Side-chain replacements in an antibody Fv against a viral tektin

The helical site on this tektin, from an unclassified Prymnesiovirus, posed a problem of mixed chemistry. Acidic and basic side chains lay close together, interspersed with valine, isoleucine and methionine. A binder had to cover the nonpolar surface while accommodating both kinds of charge.

Target sequence, possibly one domain of the protein: MPMMISQYNRYTTDAPTDIQKARWAYDVAAKNYADANKAISVRQNWVKVSNERGVSVALDLTAYIRARVEKEKLLDETKAIVAKENAGQTKSRIGSYISNYKLGKATKKVCDLEKTLRETIDVIEVTEMVLQRCNDRIEGNKNDLEEAIRDKERKNTTMIHAQDNLAEAKMDECQSRRWI

Starting Fv: VH: QVQLQQSDAELVKPGASVKISCKASGYTFTDYDMHWAKQKPEQGLEWIGYIYPKRDMIKYNEKFKGKATLTADKSSSTAYMQLNSLTSEDSAVYFCKRSPGNHWGQGTTLTVSS VL: DIQMTQSPASLSVSVGETVTITCRASENAGFNLAWYQQKQGKSPQLLVYATDNLADGVPSRFSGSGSGTQYSLKINSLQSEDFGSYYCQHRKEGAITFGGGTRLEIK

A model of the two together, with the target as the first chain:
């Protein structure tokens, strides 16, 4: 009866490869889970940075649109002055001098405003394209973050299964001595 | 989706005039410039001018003043380019382009032949 | 009137090489400079806008750079589909100026 204990010790020390395999699988799964958490942190930062860039570009665009509206209003007002002076010309020498001066000044102002409005329109159009690229980058980064989160969930499940398998291997070793 | 559909190829005699159309869809026609460009066979691109329909702003490359006339029909969302007093030097492919971005018509080939 | 001088006019290169195409402006061209690729018989296709922004679907081996009067398009690790003609485009006050073009041919 007591001699069975020495045989048990030899068989249990020769059999622990199942426990060693389970421990190694758990260590790998735990490392993969930790790496997945780091990947989430990296992707959270990508979303944050890309969003900050997009907000900055959107603010610039808003300012350019305001400038366009102001220039359009002033251009329309100045064109109305040109139309008034053309329609109201007089034959008196003094009235003619005053009207020609006002017409010349307003006509130059229309030309200058059209030039600056054109420049503002050009900047707005390019800025809209840059903003669209920013928005596409934000969306791509959000999609990458969602995938990283799903990957973490899969790795957590693998780690839990590896932990359970390790516990089962320990219990199976204990139970394998029941026949003695 | 932005689309620019140009009129069919033209074969014309020297001294004639031609009017090339560019029908726009998929965007608000009046909000953007419509540009025109010329390209001779195996040669580079030349800018002809633009029209901005919202404010009736038009600008021509000095080289094409008197040669090209740009118009737009807001009700049909169609830009037009008329070329006058045609010579063999006017034989080329002509493109319309919405600016900015990657929005080109398919090109209209003009052949001026005696 | 801004003038755009594009160089070189043509290049003969092998797949895998790196290519740089330049545009020099006669005056400050600003940031509103674009690059286009054109295959024979096709409309030009946008590669780069606002100097250094890649258009949608353009491979990362393309890059734009520059400021003031000097601008460059760089193609790293050239691929067989990259052969064709390249144009810079400047836009100011609505007006467009194209560079004279660069024909990129297989060696």
């Amino acid at each position: 009866m007591p001699m069975m204990i020495s045989q048990y010790n030899r068989y249990t020390t020769d059999a622990p490869t199942d426990i060693q395999k389970a421990r190694w699988a758990y260590d790998v799964a735990a490392k993969n889970y930790a790496d997945a958490n780091k990947a989430i942190s990296v992707r959270q930062n990508w979303v944050k940075v890309s969003n900050e860039r997009g907000v900055s570009v959107a603010l610039d665009l808003t300012a350019y649109i305001r400038a366009r509206v102001e220039k359009e209003k002033l251009l329309d007002e100045t064109k109305a002055i040109v139309a008034k002076e053309n329609a109201g010309q007089t034959k008196s020498r003094i009235g003619s001098y005053i009207s020609n001066y006002k017409l010349g000044k307003a006509t130059k102002k229309v030309c200058d405003l059209e030039k600056t409005l054109r420049e503002t329109i050009d900047v707005i159009e390019v800025t809209e394209m840059v903003l669209q690229r920013c928005n596409d980058r934000i969306e791509g980064n959000k999609n990458d973050l969602e995938e990283a989160i799903r990957d973490k969930e899969r790795k957590n499940t693998t780690m839990i299964h590896a932990q359970d398998n390790l516990a089962e291997a320990k219990m199976d070793e204990c139970q394998s001595r029941r026949w003695i | 989706q932005v689309q620019l559909q140009q009129s069919d190829a033209e074969l014309v005699k020297p001294g004639a005039s031609v009017k090339i159309s560019c029908k726009a869809s998929g965007y608000t026609f009046t909000d953007y410039d419509m540009h025109w460009a010329k390209q001779k066979p195996e040669q580079g691109l030349e800018w002809i001018g633009y029209i901005y329909p919202k404010r009736d702003m038009i600008k021509y490359n000095e080289k094409f003043k008197g040669k090209a006339t740009l118009t737009a029909d807001k009700s049909s969302s169609t830009a037009y380019m008329q070329l006058n007093s045609l010579t063999s030097e006017d034989s080329a492919v002509y493109f319309c382009k919405r600016s900015p971005g990657n929005h080109w018509g398919q090109g209209t080939t003009l052949t001026v032949s005696s | 009137d801004i003038q755009m001088t594009q160089s070189p006019a043509s290049l003969s290169v092998s797949v895998g090489e790196t290519v740089t195409i330049t545009c020099r402006a006669s005056e400050n061209a600003g940031f509103n400079l674009a690059w286009y690729q054109q295959k024979q018989g096709k409309s030009p296709q946008l590669l780069v806008y606002a100097t250094d922004n890649l258009a949608d679907g353009v491979p990362s081996r393309f890059s734009g750079s520059g400021s003031g009067t000097q601008y460059s398009l760089k193609i790293n690790s050239l691929q067989s589909e990259d052969f064709g003609s390249y144009y810079c485009q400047h836009r100011k006050e609505g007006a467009i100026t194209f560079g004279g073009g660069t024909r990129l041919e297989i060696k």

All structures and binding outcomes here were computed, and none was measured in an assay. Binder residues carry HC (heavy chain) or LC (light chain) and are numbered sequentially along each chain; residues without a prefix belong to the target. A script chose the replacements, making each mutant from the best design so far, called the incumbent.

The mutant with LC N32L + LC R91K was predicted to bind more avidly than the starting Fv. In CDR-L1, the asparagine had only grazed D122 and V126, whereas leucine packed against both. In CDR-L3, lysine preserved the arginine's salt bridges to D122 and E125. Better nonpolar coverage of V126 was a plausible cause, though neither replacement was tested alone. This mutant became the incumbent.

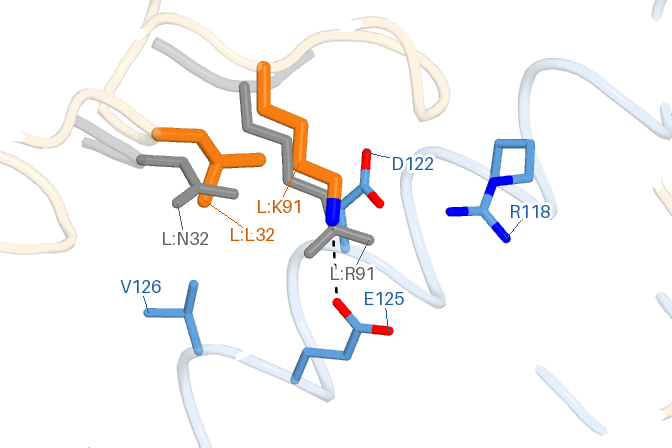
LC N32L + LC R91K near target R118, D122, E125 and V126, with old side chains gray, new ones orange and target residues blue. Dashes in these pictures mark polar contacts in a single prediction; the text follows the consensus of the predictions, so the two can differ.

Adding LC K91G + LC G94S made predicted binding far weaker. The lysine had paired with D122 and E125, and the backbone of LC G94 had hydrogen-bonded to D122. No reliable pose emerged for the mutant. Stripping the charge or altering the loop's conformation could each have undone this grip on the acidic patch.

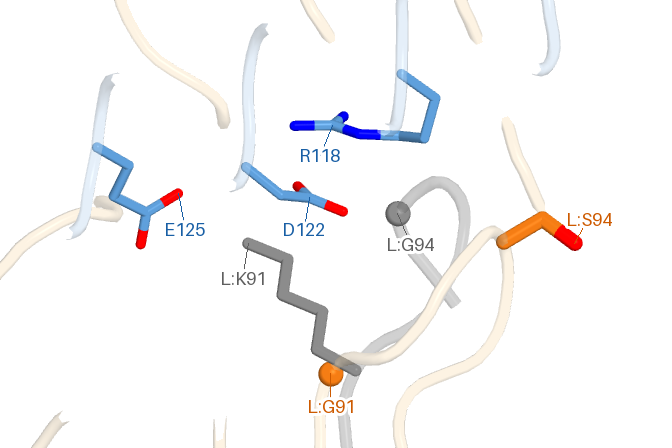
LC K91G + LC G94S beside target R118, D122 and E125.

Introducing HC R55N left the computed affinity about the same. This CDR-H2 arginine had rested against E72 and formed a salt bridge with D76. With asparagine there was a backbone hydrogen bond to K79 instead, while HC Y52 picked up E72 and HC D31 paired with R68. The new contacts may have offset the old, and the incumbent stayed.

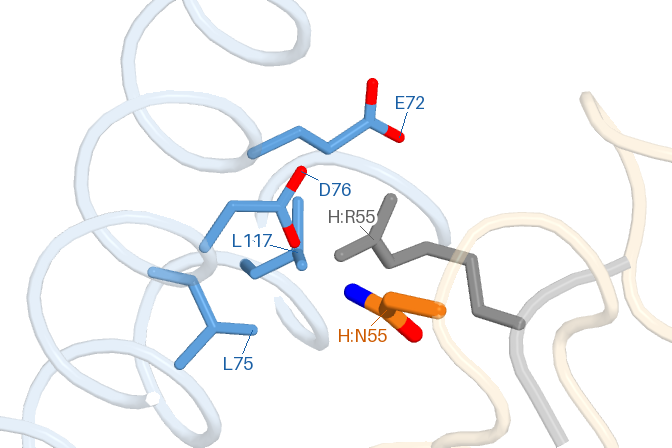
HC R55N with target E72, L75, D76 and L117.

With HC S99H + LC E93R swapped in, the Fv was expected to bind much like the incumbent. In CDR-H3, histidine lost the serine's hydrogen bond to E125. In CDR-L3, arginine turned an unfavorable approach to E119 into a salt bridge, but brought its positive charge near K115. With opposite charges side by side on the target, the reversal seemed to exchange one repulsion for another. Neither replacement was kept.

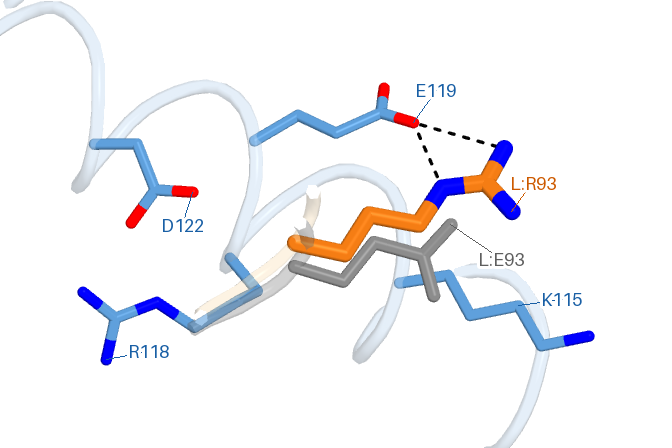
LC E93R among target K115, R118, E119 and D122.

The mutant with LC T51V was predicted to bind more avidly than the incumbent. Neither threonine nor valine at this CDR-L2 position made steady contact with the target. Elsewhere, LC F31 settled onto V126 and LC N53 regained a hydrogen bond to R133, while HC Y50 lost one to R118. The effect was presumably indirect, perhaps through the positioning of neighboring loops. LC V51 was carried forward.

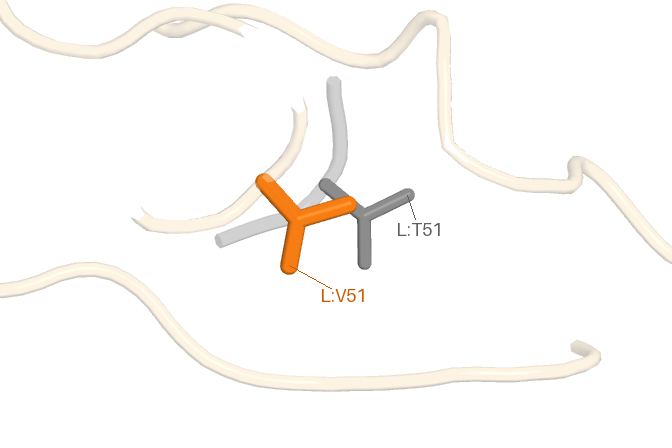
LC T51V, with no target residue close enough to be drawn.

Adding LC E93D + LC G94P weakened modelled binding greatly. The shorter aspartate retained the salt bridge to K115, and proline packed against R118, but both positions lost their backbone hydrogen bonds to D122. Proline lacks an amide hydrogen and restricts the backbone, so it may have kept the loop from presenting those bonds.

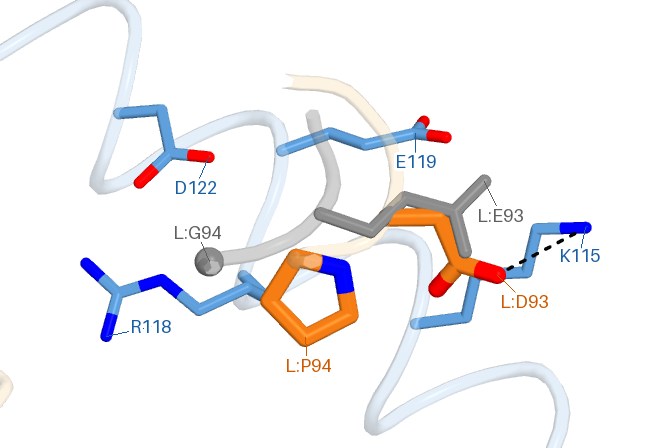
LC E93D + LC G94P near target K115, R118, E119 and D122.

Introducing HC Y50R + LC D56K decreased the predicted affinity. The CDR-H2 tyrosine had lain against R118; arginine still did, but put like charges together. In CDR-L2, lysine converted a repulsion with D136 into a salt bridge. The cost near R118 probably outweighed any benefit there, and the pair was dropped.

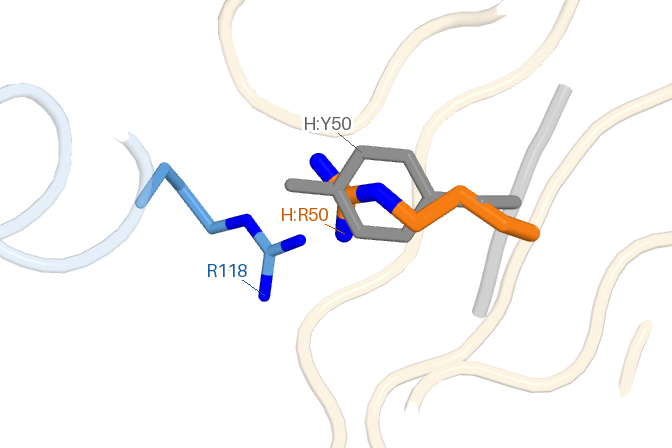
HC Y50R next to target R118.

With LC N53D swapped in, predicted binding ended up about level with the incumbent's. The asparagine's hydrogen bond to R133 became a salt bridge with closer packing, and the backbone of LC L54 also bonded to R133. An exposed ion pair may have offered little beyond the bond it replaced, since charged groups are costly to take out of water. The incumbent was retained.

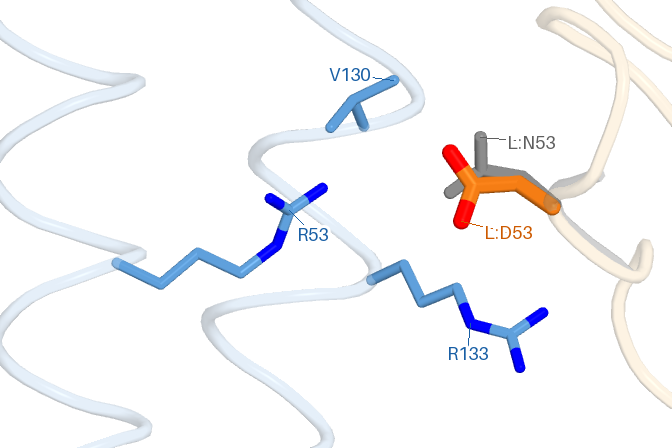
LC N53D with target R53, V130 and R133.

The mutant with HC S99R + LC D52Y was expected to bind less avidly than the incumbent. Arginine gave up the serine's hydrogen bond to E125 without forming a salt bridge, and tyrosine lost the aspartate's marginal contact with R133. Packing between HC Y52 and I121, and between LC L32 and D122, also disappeared. The bulkier side chains may have disturbed their neighbors while adding nothing themselves.

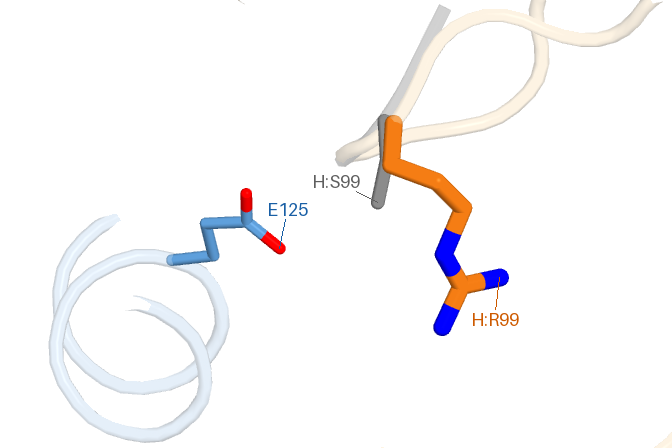
HC S99R beside target E125.

Adding HC Y52F + LC A50W made computed binding much weaker. Phenylalanine covered I121 as tyrosine had. In CDR-L2, tryptophan reached V126, M129 and V130, where alanine had scarcely touched the target. However, LC L32 came off D122 and V126, and the framework residue LC Y49 lost its hydrogen bond to the M129 backbone. The large ring appeared to crowd out existing contacts, although the missing hydroxyl could also have mattered.

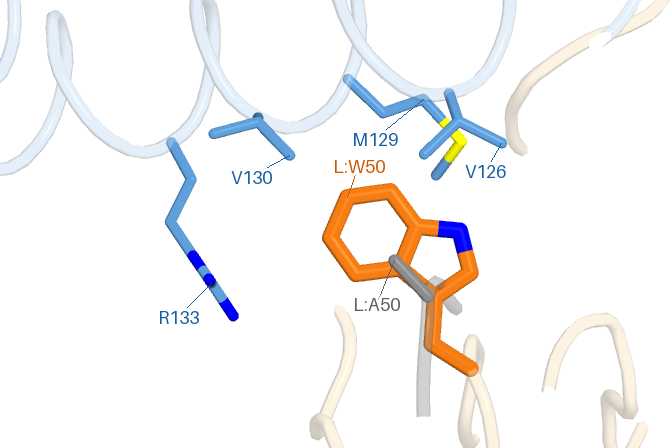
LC A50W against target V126, M129, V130 and R133.

Introducing HC Y52E + LC L54E left the predicted affinity essentially unchanged. The HC glutamate traded packing on I121 for a salt bridge to R118, and the LC glutamate paired with R133. Meanwhile, HC Y50 left R118 and HC R55 left E72 and D76. Gains and losses apparently balanced, and the incumbent stood.

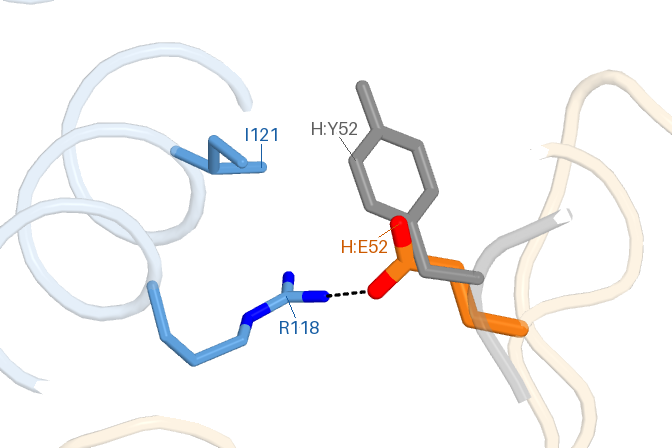
HC Y52E near target R118 and I121.

With HC D33A + LC N53D swapped in, the Fv became a stronger predicted binder. The CDR-H1 aspartate had formed a salt bridge with R118 but also sat close to D122 and E125. Alanine removed both the attraction and the repulsion, and HC Y32 now packed on E125, although LC K91 lost its salt bridge there. LC D53 again paired with R133. Since LC N53D alone had made little difference, the gain pointed to HC D33A, alone or in combination, probably through relief of charge repulsion. Both entered the incumbent.

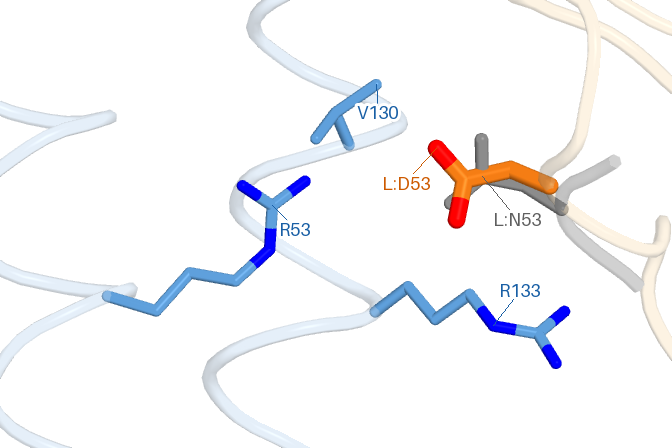
LC N53D alongside target R53, V130 and R133.

The mutant with HC P100N + LC E93R was predicted to bind far less avidly than the incumbent. The CDR-H3 proline had packed on E125 and M129, while the glutamate had touched K115 and made a backbone hydrogen bond to E119. The mutant could not be placed with confidence. LC E93R had been tolerated in an earlier pair, which cast suspicion on the loss of proline without proving it responsible.

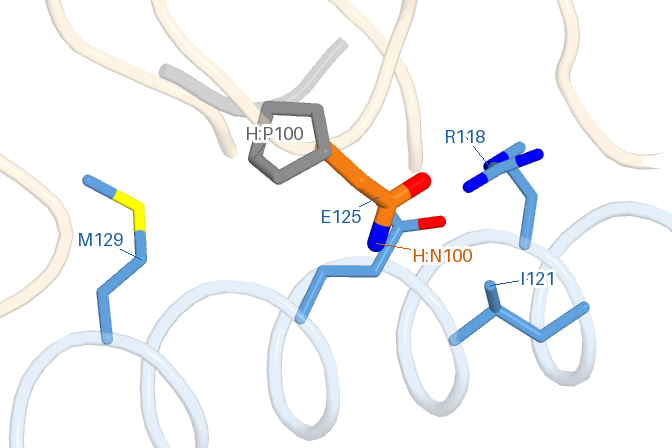
HC P100N laid onto the earlier design's pose, with target R118, I121, E125 and M129.

Adding HC R55S + HC P100G sharply weakened predicted binding. Serine exchanged the D76 salt bridge for a backbone hydrogen bond to K79, much as asparagine had done without penalty. Glycine only brushed E125 and left M129, while HC Y32 no longer packed on E125 nor LC Y49 on V130. This again suggested that the proline supplied both nonpolar contact and a useful loop shape.

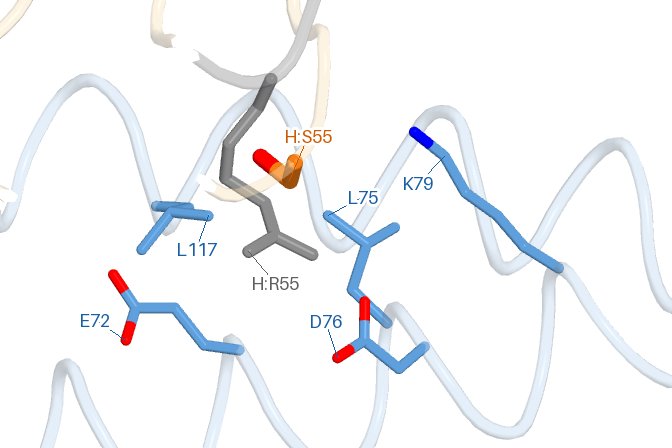
HC R55S with target E72, L75, D76, K79 and L117.

Introducing LC D52S had little effect on the computed affinity. The aspartate had no steady target contact, and serine merely skimmed R133, while the LC L54 backbone bond to R133 was lost. A small residue seemed tolerable at this peripheral position, but the replacement was not kept.

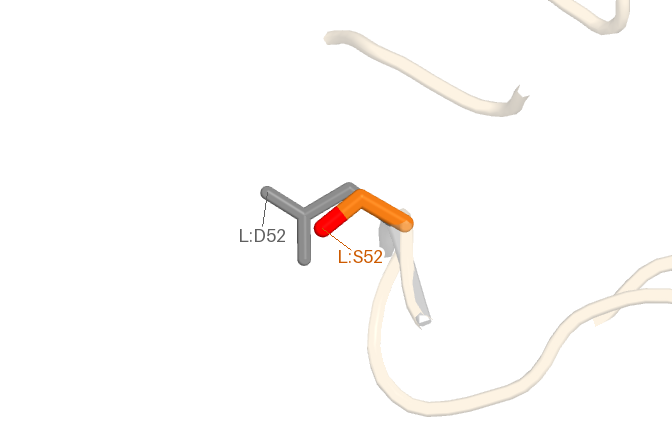
LC D52S, with no target residue near enough to be shown.

With HC Y52L + LC F31L swapped in, the Fv ended up a weaker predicted binder. The tyrosine had packed on I121, and the CDR-L1 phenylalanine had spanned V123, V126 and V130. Both leucines made only glancing contacts. They were nonpolar but apparently lacked the reach and breadth of the rings, so the incumbent remained.

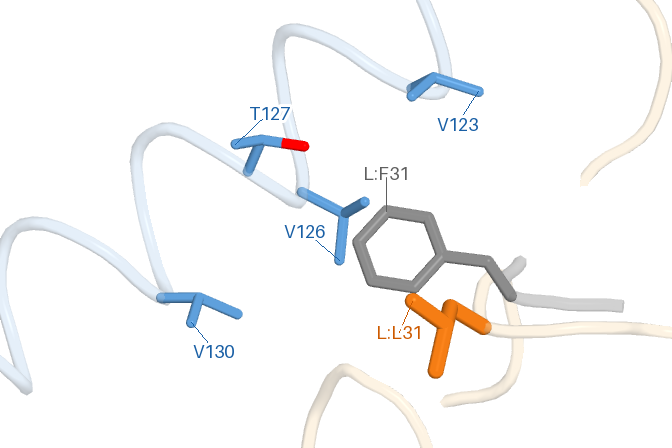
LC F31L near target V123, V126, T127 and V130.

The mutant with HC G101Y was expected to bind about as avidly as the incumbent. In CDR-H3, tyrosine packed on V126 and M129, where glycine had hardly reached M129. LC F31 also gained T127, but LC K91 came off D122. The added surface brought no clear benefit and was not adopted.

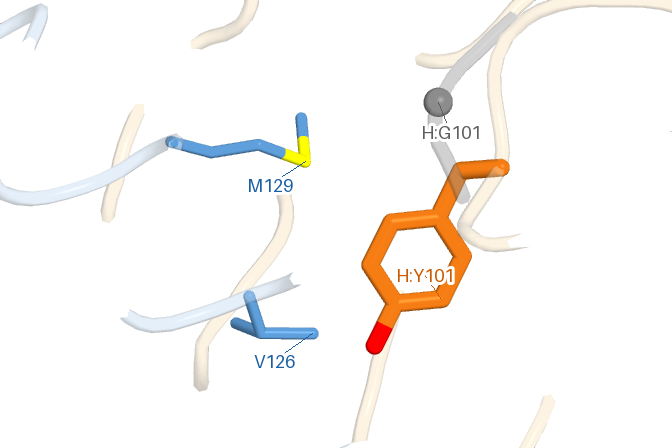
HC G101Y beside target V126 and M129.

The best design overall carried HC D33A + LC N32L + LC T51V + LC N53D + LC R91K. It was predicted to bind far better than the starting Fv, with moderate confidence in the modelled interface.

Final Fv: VH: QVQLQQSDAELVKPGASVKISCKASGYTFTDYAMHWAKQKPEQGLEWIGYIYPKRDMIKYNEKFKGKATLTADKSSSTAYMQLNSLTSEDSAVYFCKRSPGNHWGQGTTLTVSS VL: DIQMTQSPASLSVSVGETVTITCRASENAGFLLAWYQQKQGKSPQLLVYAVDDLADGVPSRFSGSGSGTQYSLKINSLQSEDFGSYYCQHKKEGAITFGGGTRLEIK

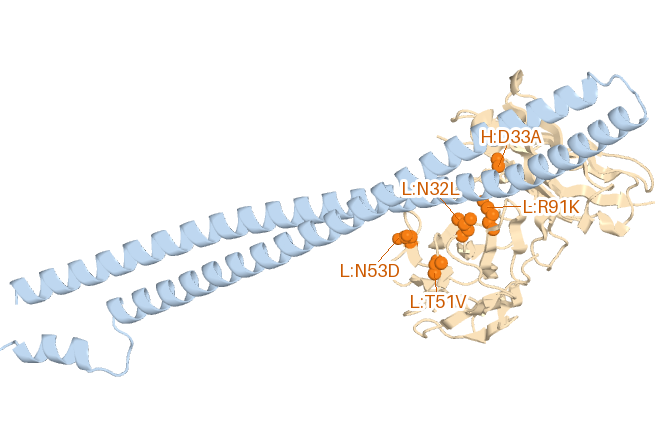
The final complex, with the target pale blue, the binder pale orange and the side chains that differ from the start as orange spheres.

The predictions favored fitted nonpolar coverage of V123, V126, M129 and V130: an aromatic at LC 31, leucine at LC 32, tyrosine at LC 49 and proline at HC 100. Valine at LC 51 helped without touching the target. Extra bulk gave no advantage, being neutral at HC 101 and part of a heavily penalized pair at LC 50.

Around R118, D122 and E125, the predictions favored tyrosine at HC 50, a small uncharged residue at HC 33, lysine at LC 91 and glycine at LC 94, with HC Y32 against E125, HC Y52 against I121 and HC M57 against E114 and R118. At the edges, HC R55 met D76 and LC D53 met R133, but asparagine had served about equally well at either position. The changes to avoid, all inferred from paired replacements, were a positive charge at HC 50, leucine in place of the rings at HC 52 and LC 31, and loss of HC P100 or LC G94. A new salt bridge was not in itself enough to improve predicted binding.